Substitutions in a minibinder against a Lachnospiraceae cold shock domain-containing protein

The target was a cold shock domain-containing protein from Lachnospiraceae.

Target sequence: MQGTVKNFGKSYGFICGENDKEYFVHYSNLKAGYKRLHSGDYVEFTPEENDKGLIAVNVVPVLTLKMMKDKARKENLYLKPRKDMFGITVWLVVDQNDVIQAGEQEGMSLRELNEYFS

Starting binder and first template: MSEEEKRRFWRRLNRLFELLDERYELLEEYRRDPNVSEAAIEQVLREIERLKRRIIRLVARYYPGPAGLLAEAMEEEEEEEQ

Here is the predicted structure of the unmutated complex.
Amino acid sequence: MQGTVKNFGKSYGFICGENDKEYFVHYSNLKAGYKRLHSGDYVEFTPEENDKGLIAVNVVPVLTLKMMKDKARKENLYLKPRKDMFGITVWLVVDQNDVIQAGEQEGMSLRELNEYFS
Amino acid sequence: MSEEEKRRFWRRLNRLFELLDERYELLEEYRRDPNVSEAAIEQVLREIERLKRRIIRLVARYYPGPAGLLAEAMEEEEEEEQ
């Protein structure tokens, strides 16, 4: 299942799955090599349920800010952070003169950035 | 929960997570600085605890099961930091 990280503190947070359900994530359930997530990260995960609710396990980032920054740099573009209506990080695409190229009204998710740079 | 209530809930929760991160960054900075008093460190730790309680209380209002998962994770985190 895929989803977007809503928030992630030091060790824990919440993922909104593609099914519009909320999944609790603990850092120990990230795949090896990952210590934390960031708001707006796009992830793959296995949904599970325990006696206290829905959890995400085997979590791996599939789209990250770093990946989108690398793509933007190749076109001499830069990403500026914003918050969406839920407080999740989204992005404006700007040029070297700070002129907005995309995302002016609502910002762009990492999925939208990936399509924009594809 | 109405869509407006849901938006307010997540905005507030996400803001609290940001504040908590800022306090943890400050705590790390203070612990590396030999000139920072123990009282200043203790004040930051109290602020962190207050933020954690606010987060749990907010989540428990709408999602009591997930609030329990969160509380357990917060306790485990505190033990690892000692």
């Amino acid at each position: 299942m895929q989803g977007t990280v809503k928030n992630f503190g030091k060790s824990y947070g919440f993922i909104c799955g593609e099914n519009d359900k909320e999944y609790f994530v603990h850092y120990s359930n990230l795949k090896a090599g990952y210590k934390r997530l960031h708001s707006g990260d796009y992830v793959e995960f296995t949904p599970e349920e325990n006696d206290k609710g829905l959890i995400a396990v085997n979590v791996v980032p599939v789209l990250t800010l770093k990946m989108m920054k690398d793509k933007a740099r190749k076109e001499n573009l830069y990403l500026k952070p914003r918050k969406d209506m839920f407080g999740i990080t989204v992005w404006l695409v700007v040029d070297q003169n700070d002129v907005i190229q995309a995302g002016e009204q609502e910002g762009m998710s990492l999925r939208e950035l990936n399509e924009y740079f594809s | 929960m109405s869509e407006e209530e849901k938006r307010r809930f997540w905005r507030r929760l996400n803001r609290l997570f940001e504040l908590l991160d800022e306090r943890y960054e400050l705590l790390e900075e203070y612990r590396r600085d030999p000139n920072v008093s123990e009282a200043a460190i203790e004040q930051v730790l109290r602020e962190i605890e207050r933020l954690k309680r606010r987060i749990i209380r907010l989540v428990a209002r709408y999602y009591p099961g997930p609030a329990g998962l969160l509380a357990e994770a917060m306790e485990e985190e505190e033990e690892e930091e000692q």

All structures and effects on binding described here were predicted by computation, and none was measured.

The K6→E/L20→W mutant ranked far lower than the template. In the binder's first helix, K6 had made no steady contact, whereas E6 lay near the like charge of target E22. The larger W20 packed against target G9 and Y12, where leucine had only grazed Y12, and binder E28 replaced E81 as the salt-bridge partner of target K10. Charge repulsion may have outweighed the added packing, although the tryptophan could also have contributed.

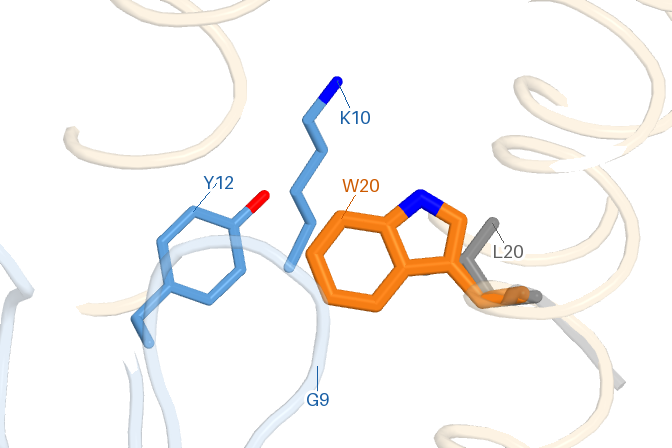
L20→W beside target G9, K10 and Y12, with the old side chain in gray, the new one in orange and target residues in blue. In every panel, a dashed line is a polar contact in that particular model; the text follows the consensus of the predictions, so the two can differ.

For K6→R/D21→G, the predicted effect was positive, and this mutant became the template. Binder R6 formed a salt bridge with target E22 that lysine had not made, despite lying near the positive target K6. Farther along helix 1, G21 gave up the aspartate's salt bridge to target R36 and only brushed target G9. The new charge pair was a plausible source of the gain, but the substitutions were not tested separately.

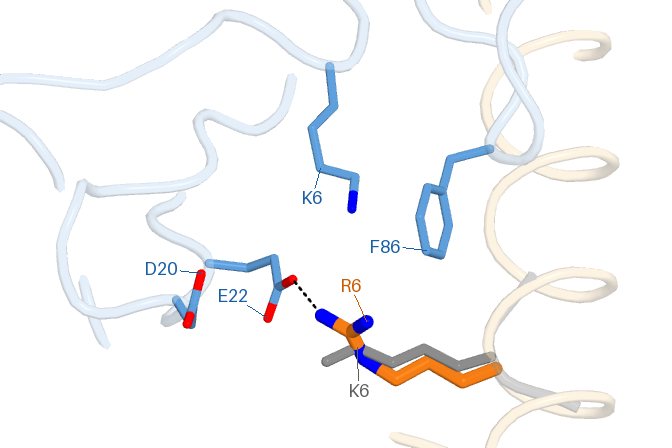
Binder K6→R with target K6, D20, E22 and F86.

E18→H/E72→K/E77→N had a strongly negative predicted effect. Binder H18 lost the salt bridge to target K83, and in helix 3, K72 lost the one to target K52. The shorter N77 kept a hydrogen bond to target S11 but not to Y12. Removing acidic partners of the target's lysines probably accounted for part of the decline.

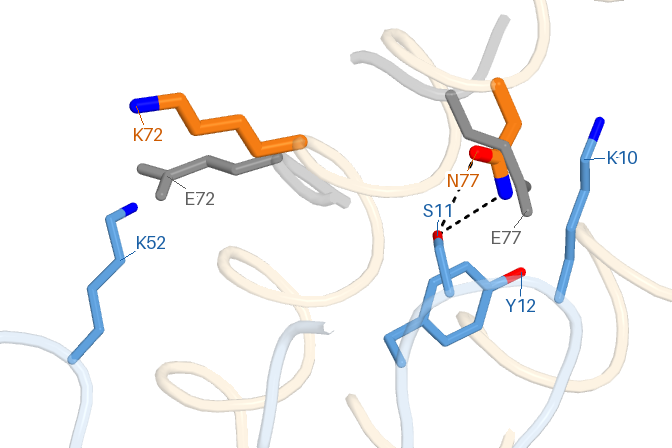
E77→N and E72→K near target K10, S11, Y12 and K52.

With L69→F/M74→I, the rank was essentially unchanged, and the template was kept. In helix 3, F69 retained the leucine's contacts with target F24, K52 and I55 and also reached N50 and G53. Binder I74 rested on target Y12 as methionine had. Both sites appeared to accept another hydrophobic residue, though the ring's wider reach brought no net benefit.

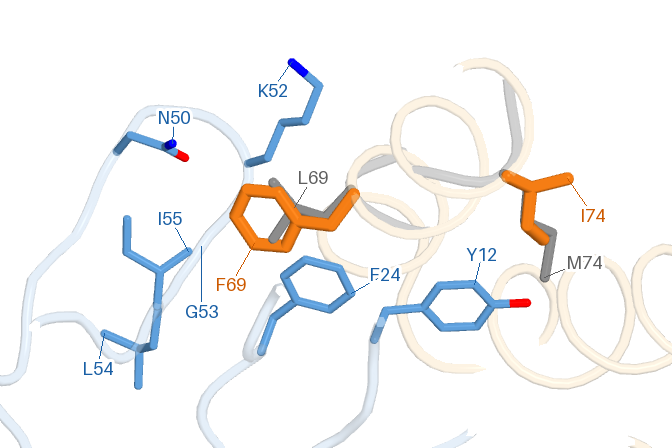
L69→F and M74→I among target Y12, F24, N50, K52, G53 and I55.

The W10→K/L69→E mutant ranked far below the template. No reliable binding arrangement was predicted, so its contacts could not be described. In the template, W10 had lain against target K6, F14 and E22, and L69 against target F24, K52 and I55. Placing charges where nonpolar side chains had covered aromatic rings probably undermined the packing of both helices.

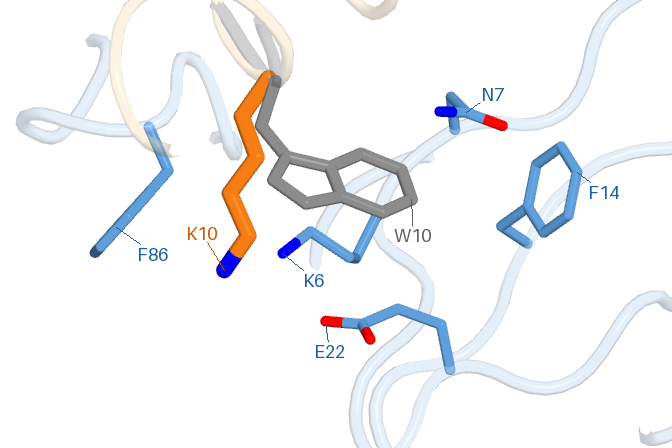
W10→K laid onto the template's pose, with target K6, F14, E22 and F86.

The predicted effect of R6→K/E76→P was strongly negative, and the complex could not be modelled with confidence. The first substitution removed the arginine paired with target E22, although the starting design had docked with lysine there. Binder E76 had only grazed target H26, but proline lacks a backbone amide hydrogen and tends to break helices. Distortion of helix 3 was therefore the likelier cause.

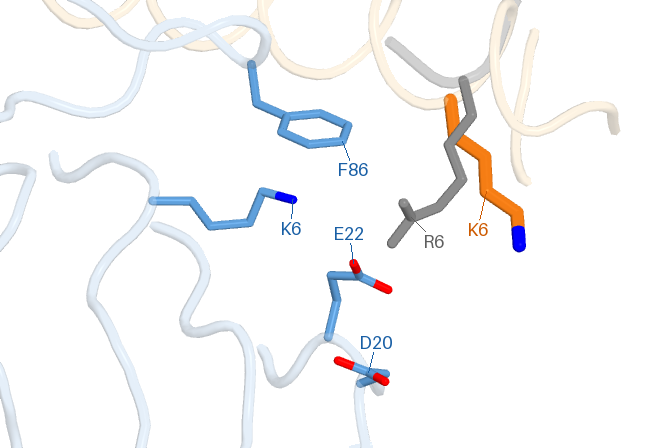
Binder R6→K superimposed on the template's pose, near target K6, D20 and E22.

E28→D/E76→Y/E77→H ranked much lower. The marginal contacts of binder E28 with target K10 and of binder E76 with target H26 disappeared. H77 leaned on target K10 but made none of the glutamate's hydrogen bonds to target S11 and Y12. As the other replaced residues had hardly engaged the target, the loss of E77 was the most plausible explanation.

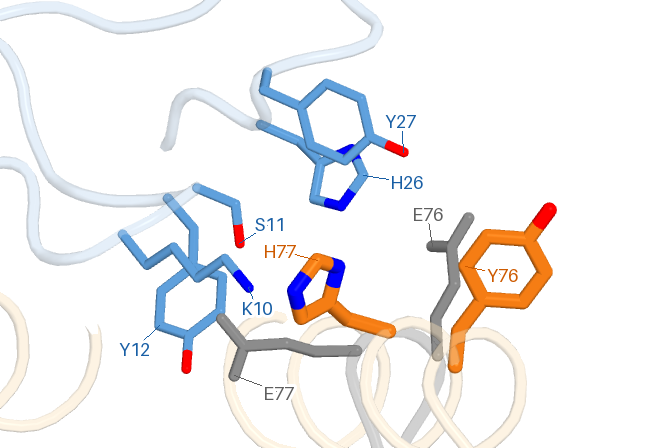
E77→H and E76→Y with target K10, S11, Y12, H26 and Y27.

For P34→E/E49→R/L69→Y, the predicted effect was negative. Binder positions 34, in a loop, and 49, in helix 2, had no steady target contact before or after. Y69 kept the leucine's packing and added hydrogen bonds to target N50 and the G53 backbone, while binder E80 lost its bond to target Y27. The new bonds may not have repaid the cost of taking a hydroxyl out of water, or the other substitutions may have affected the fold.

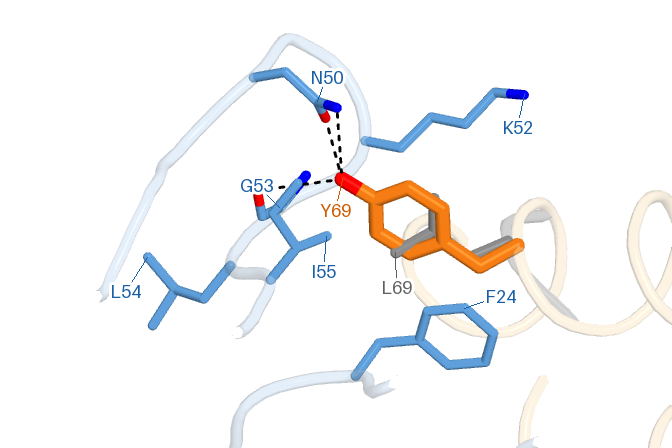
L69→Y among target F24, N50, K52, G53 and I55.

The mutant carrying W10→V/E77→L ranked far lower and could not be placed reliably on the target. Valine is much too small to span the surface that W10 had covered on target K6, F14 and E22. A leucine side chain cannot reproduce the hydrogen bonds from E77 to target S11 and Y12. Either loss could have been responsible, since both positions had been altered in earlier mutants that fell sharply.

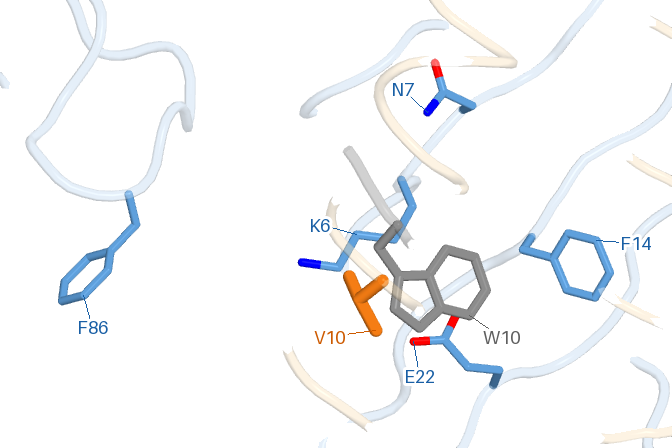
W10→V with target K6, N7, F14, E22 and F86.

R7→I/F17→L ranked level with the template and was not carried forward. In helix 1, I7 packed against target M85 and F86 just as arginine had, suggesting that this contact did not need a charge. Binder L17 kept target N7 and Y12 and exchanged G13 and F14 for G9. An aromatic ring thus seemed dispensable at position 17.

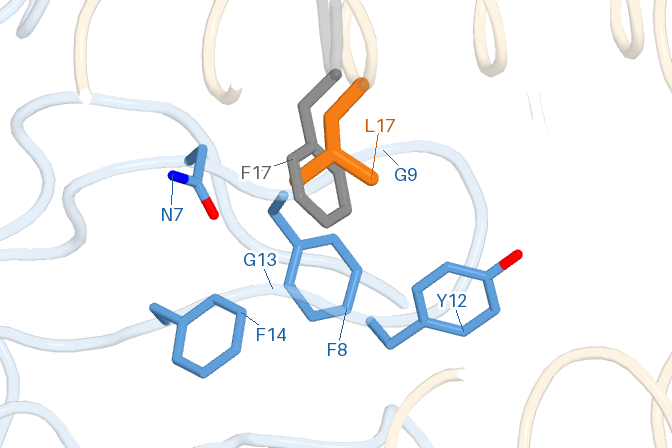
F17→L beside target N7, G9, Y12, G13 and F14.

The predicted effect of R6→E/N14→T/G68→E was about neutral, leaving the template in place. Binder E6 lost the salt bridge to target E22 but, in this model, did not sit close to that residue. T14 preserved the asparagine's hydrogen bond to target N7 and packed against N7 and G87, while losing the bond to the target F86 backbone. E68 made fuller contact with target K52 than glycine had. These gains may have offset the loss at position 6.

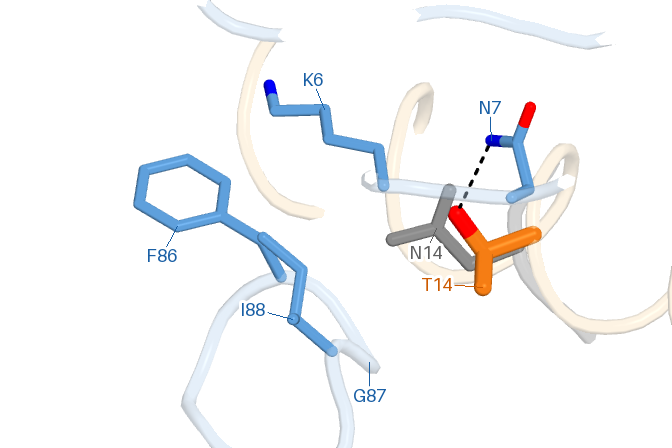
N14→T with target K6, N7, F86 and G87.

E76→Q/E80→R made no appreciable difference to the rank and was not retained. Near the end of helix 3, Q76 touched target H26 as lightly as glutamate had. R80 still hydrogen-bonded to target Y27 and also lay against it, but brought a positive charge near target K10. The added packing and the repulsion may have cancelled.

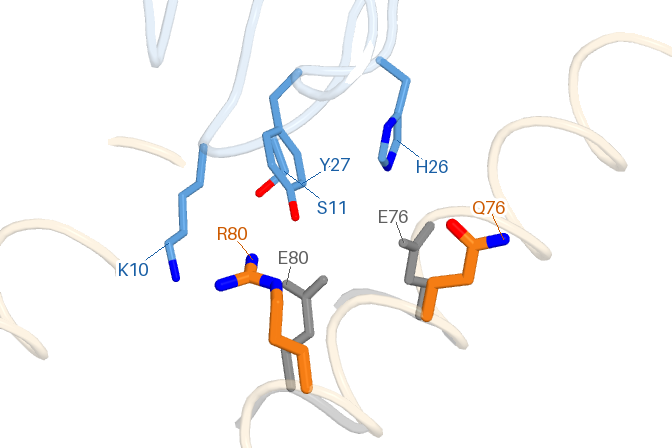
E80→R and E76→Q near target K10, S11, H26 and Y27.

The R11→A/L69→A mutant ranked lower. Binder R11 had packed against target M85 and F86 and hydrogen-bonded to their backbone, whereas A11 scarcely reached F86. A69 stayed in contact with target F24 and K52 and gained a backbone hydrogen bond to the latter, but lost I55. The shorter side chains presumably left both hydrophobic patches less well covered.

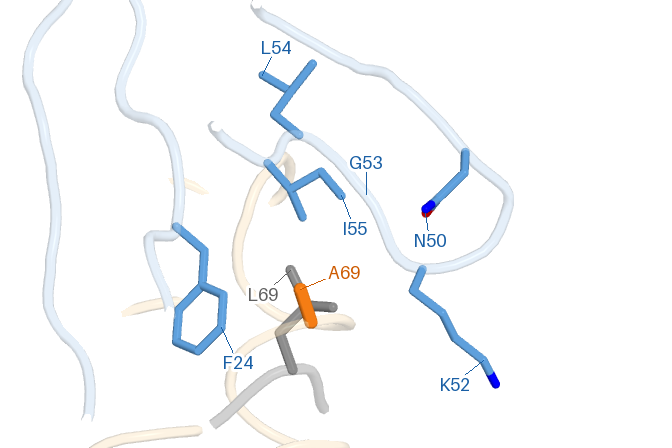
L69→A among target F24, K52, L54 and I55.

R11→L/K52→I/L70→I had a large negative predicted effect, and no dependable model of the complex emerged. In the template, R11 had engaged target M85 and F86, and L70 had sat against target Y12, F14 and F24. The binder's own K52, in helix 2, had only skimmed target Y12. Loss of the arginine's polar group or a poor fit of β-branched isoleucine against the aromatic residues could explain the result, but the causes could not be separated.

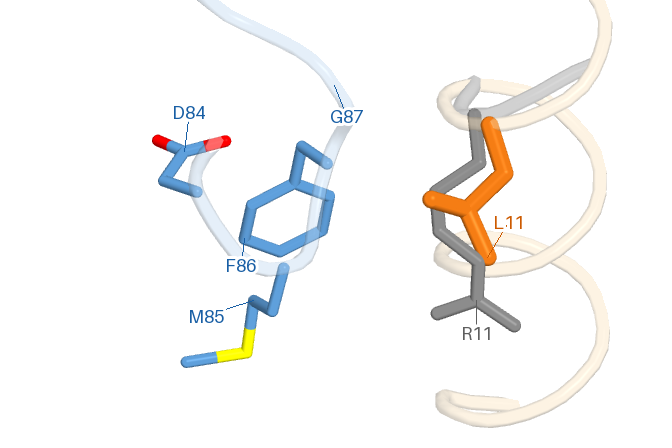
R11→L laid onto the template's pose, with target D84, M85, F86 and G87.

The N14→T/F17→L mutant ranked higher and became the template. T14 kept the hydrogen bond to target N7 and packed against that residue, giving up contacts with target K6 and the F86 backbone. L17 retained target N7 and Y12 but no longer reached G13 or F14. These contacts did not readily explain the gain. Each substitution had appeared in a neutral mutant, so the benefit may have required the pair or been masked by their earlier companions.

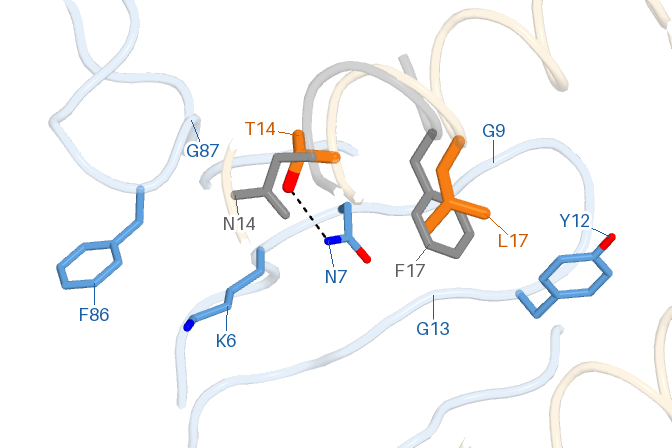
F17→L and N14→T with target K6, N7, Y12, G13 and F86.

For R6→E/L13→Q, the predicted effect was strongly negative. The salt bridge from binder R6 to target E22 gave way to a close approach of like charges. Q13 still lay against target F14, but set a polar amide where leucine had offered hydrocarbon. Because E6 had once been tolerated when it stayed clear of target E22, the drop probably reflected its placement here, the glutamine, or both.

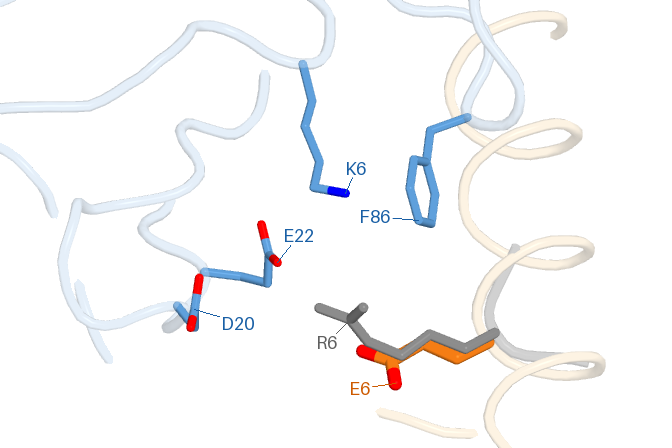
R6→E near target K6, D20, E22 and F86.

R7→I/Y24→F/P66→F ranked higher, and all three substitutions passed into the template. Binder I7 kept the contacts with target M85 and F86, and binder F24 kept the contact with target K10. Early in helix 3, proline had reached only target F14, whereas F66 packed against target F14, E22 and F24. Binder T14 also gained a hydrogen bond to the target F86 backbone and contact with G87. Fuller coverage of the aromatic strand surface by F66 was a likely contributor, though it was not isolated.

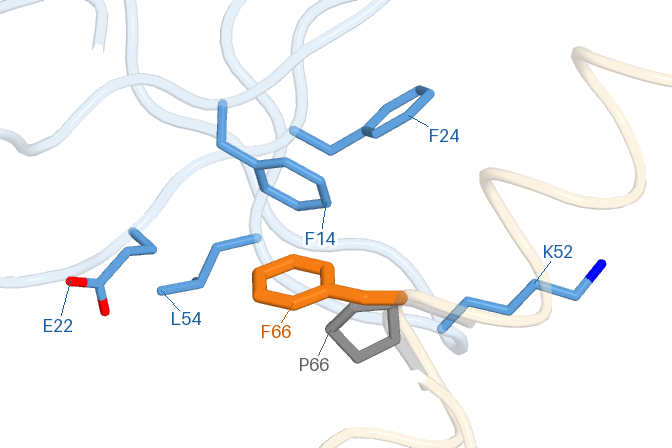
P66→F against target F14, E22, F24, K52 and L54.

With G65→W/F66→W, the design ranked lower. W65 made only glancing contact with target K52 and G53, little more than glycine had. W66 kept target F14 and E22 and hydrogen-bonded to the L54 backbone, but lost target F24. Nearby, binder L69, L70 and E72 lost packing with target I55, F14 and K52, respectively, suggesting that adjacent tryptophans were too bulky for helix 3 to seat closely.

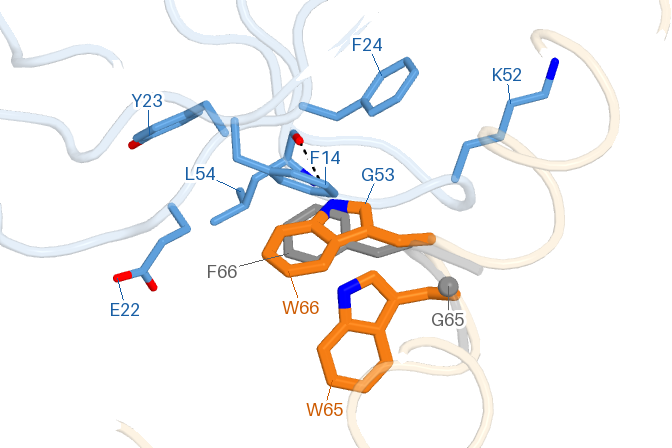
F66→W and G65→W among target F14, E22, F24, K52, G53 and L54.

The E3→L/E28→F mutant ranked about the same as the template and was not adopted. In helix 1, E3 had been in marginal contact with target F86, and E28 with target K10. Neither replacement made a steady contact, so these peripheral sites apparently offered a hydrophobic side chain little to rest on.

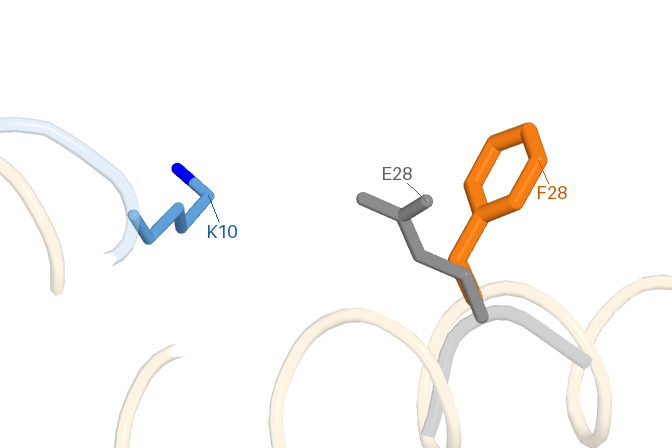
E28→F with target K10.

The best design overall carried K6→R/R7→I/N14→T/F17→L/D21→G/Y24→F/P66→F. It ranked far higher than the starting binder, and its interface was predicted with confidence.

Final sequence: MSEEERIRFWRRLTRLLELLGERFELLEEYRRDPNVSEAAIEQVLREIERLKRRIIRLVARYYPGFAGLLAEAMEEEEEEEQ

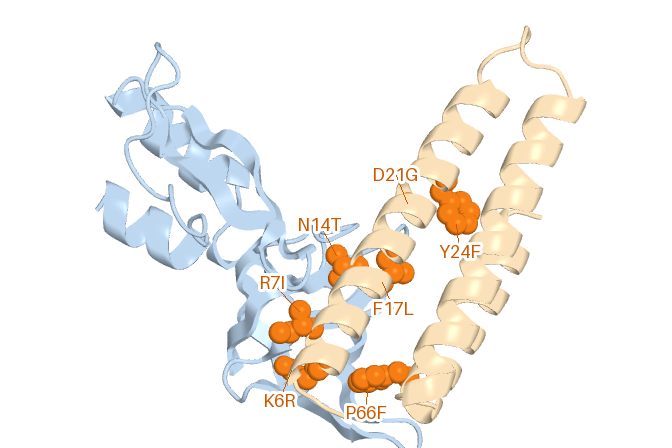
The final complex, with the target in pale blue, the binder in pale orange and side chains that differ from the start as orange spheres.

Taken together, the predictions favored a binder whose first and third helices covered the target's aromatic strand residues Y12, F14 and F24 with well-fitted nonpolar side chains. On the binder, these were tryptophan at 10, leucine at 13, 17, 69 and 70, and phenylalanine at 66, with phenylalanine at 69 and isoleucine at 74 tolerated together. The target's M85 and F86 loop was met by isoleucine or arginine at binder position 7 and arginine at 11, while threonine at 14 both packed against target N7 and hydrogen-bonded to it.

Around this core, the favored design was polar and largely complementary in charge. Binder R6 paired with target E22, and binder E18, E25, E72 and E81 with target K83, R36, K52 and K10, respectively. Binder E77 hydrogen-bonded to target S11 and Y12, and every mutant that replaced it ranked far lower.

Because substitutions were always made in groups, the features to avoid remained inferences. The predictions disfavored mutants with small, polar or charged residues in the hydrophobic core, an acid close to target E22, loss of the glutamates at binder positions 18, 72 and 77, proline at 76, or paired tryptophans at 65 and 66. They favored close nonpolar fit bordered by matching charges over added bulk or extra hydrogen bonds alone.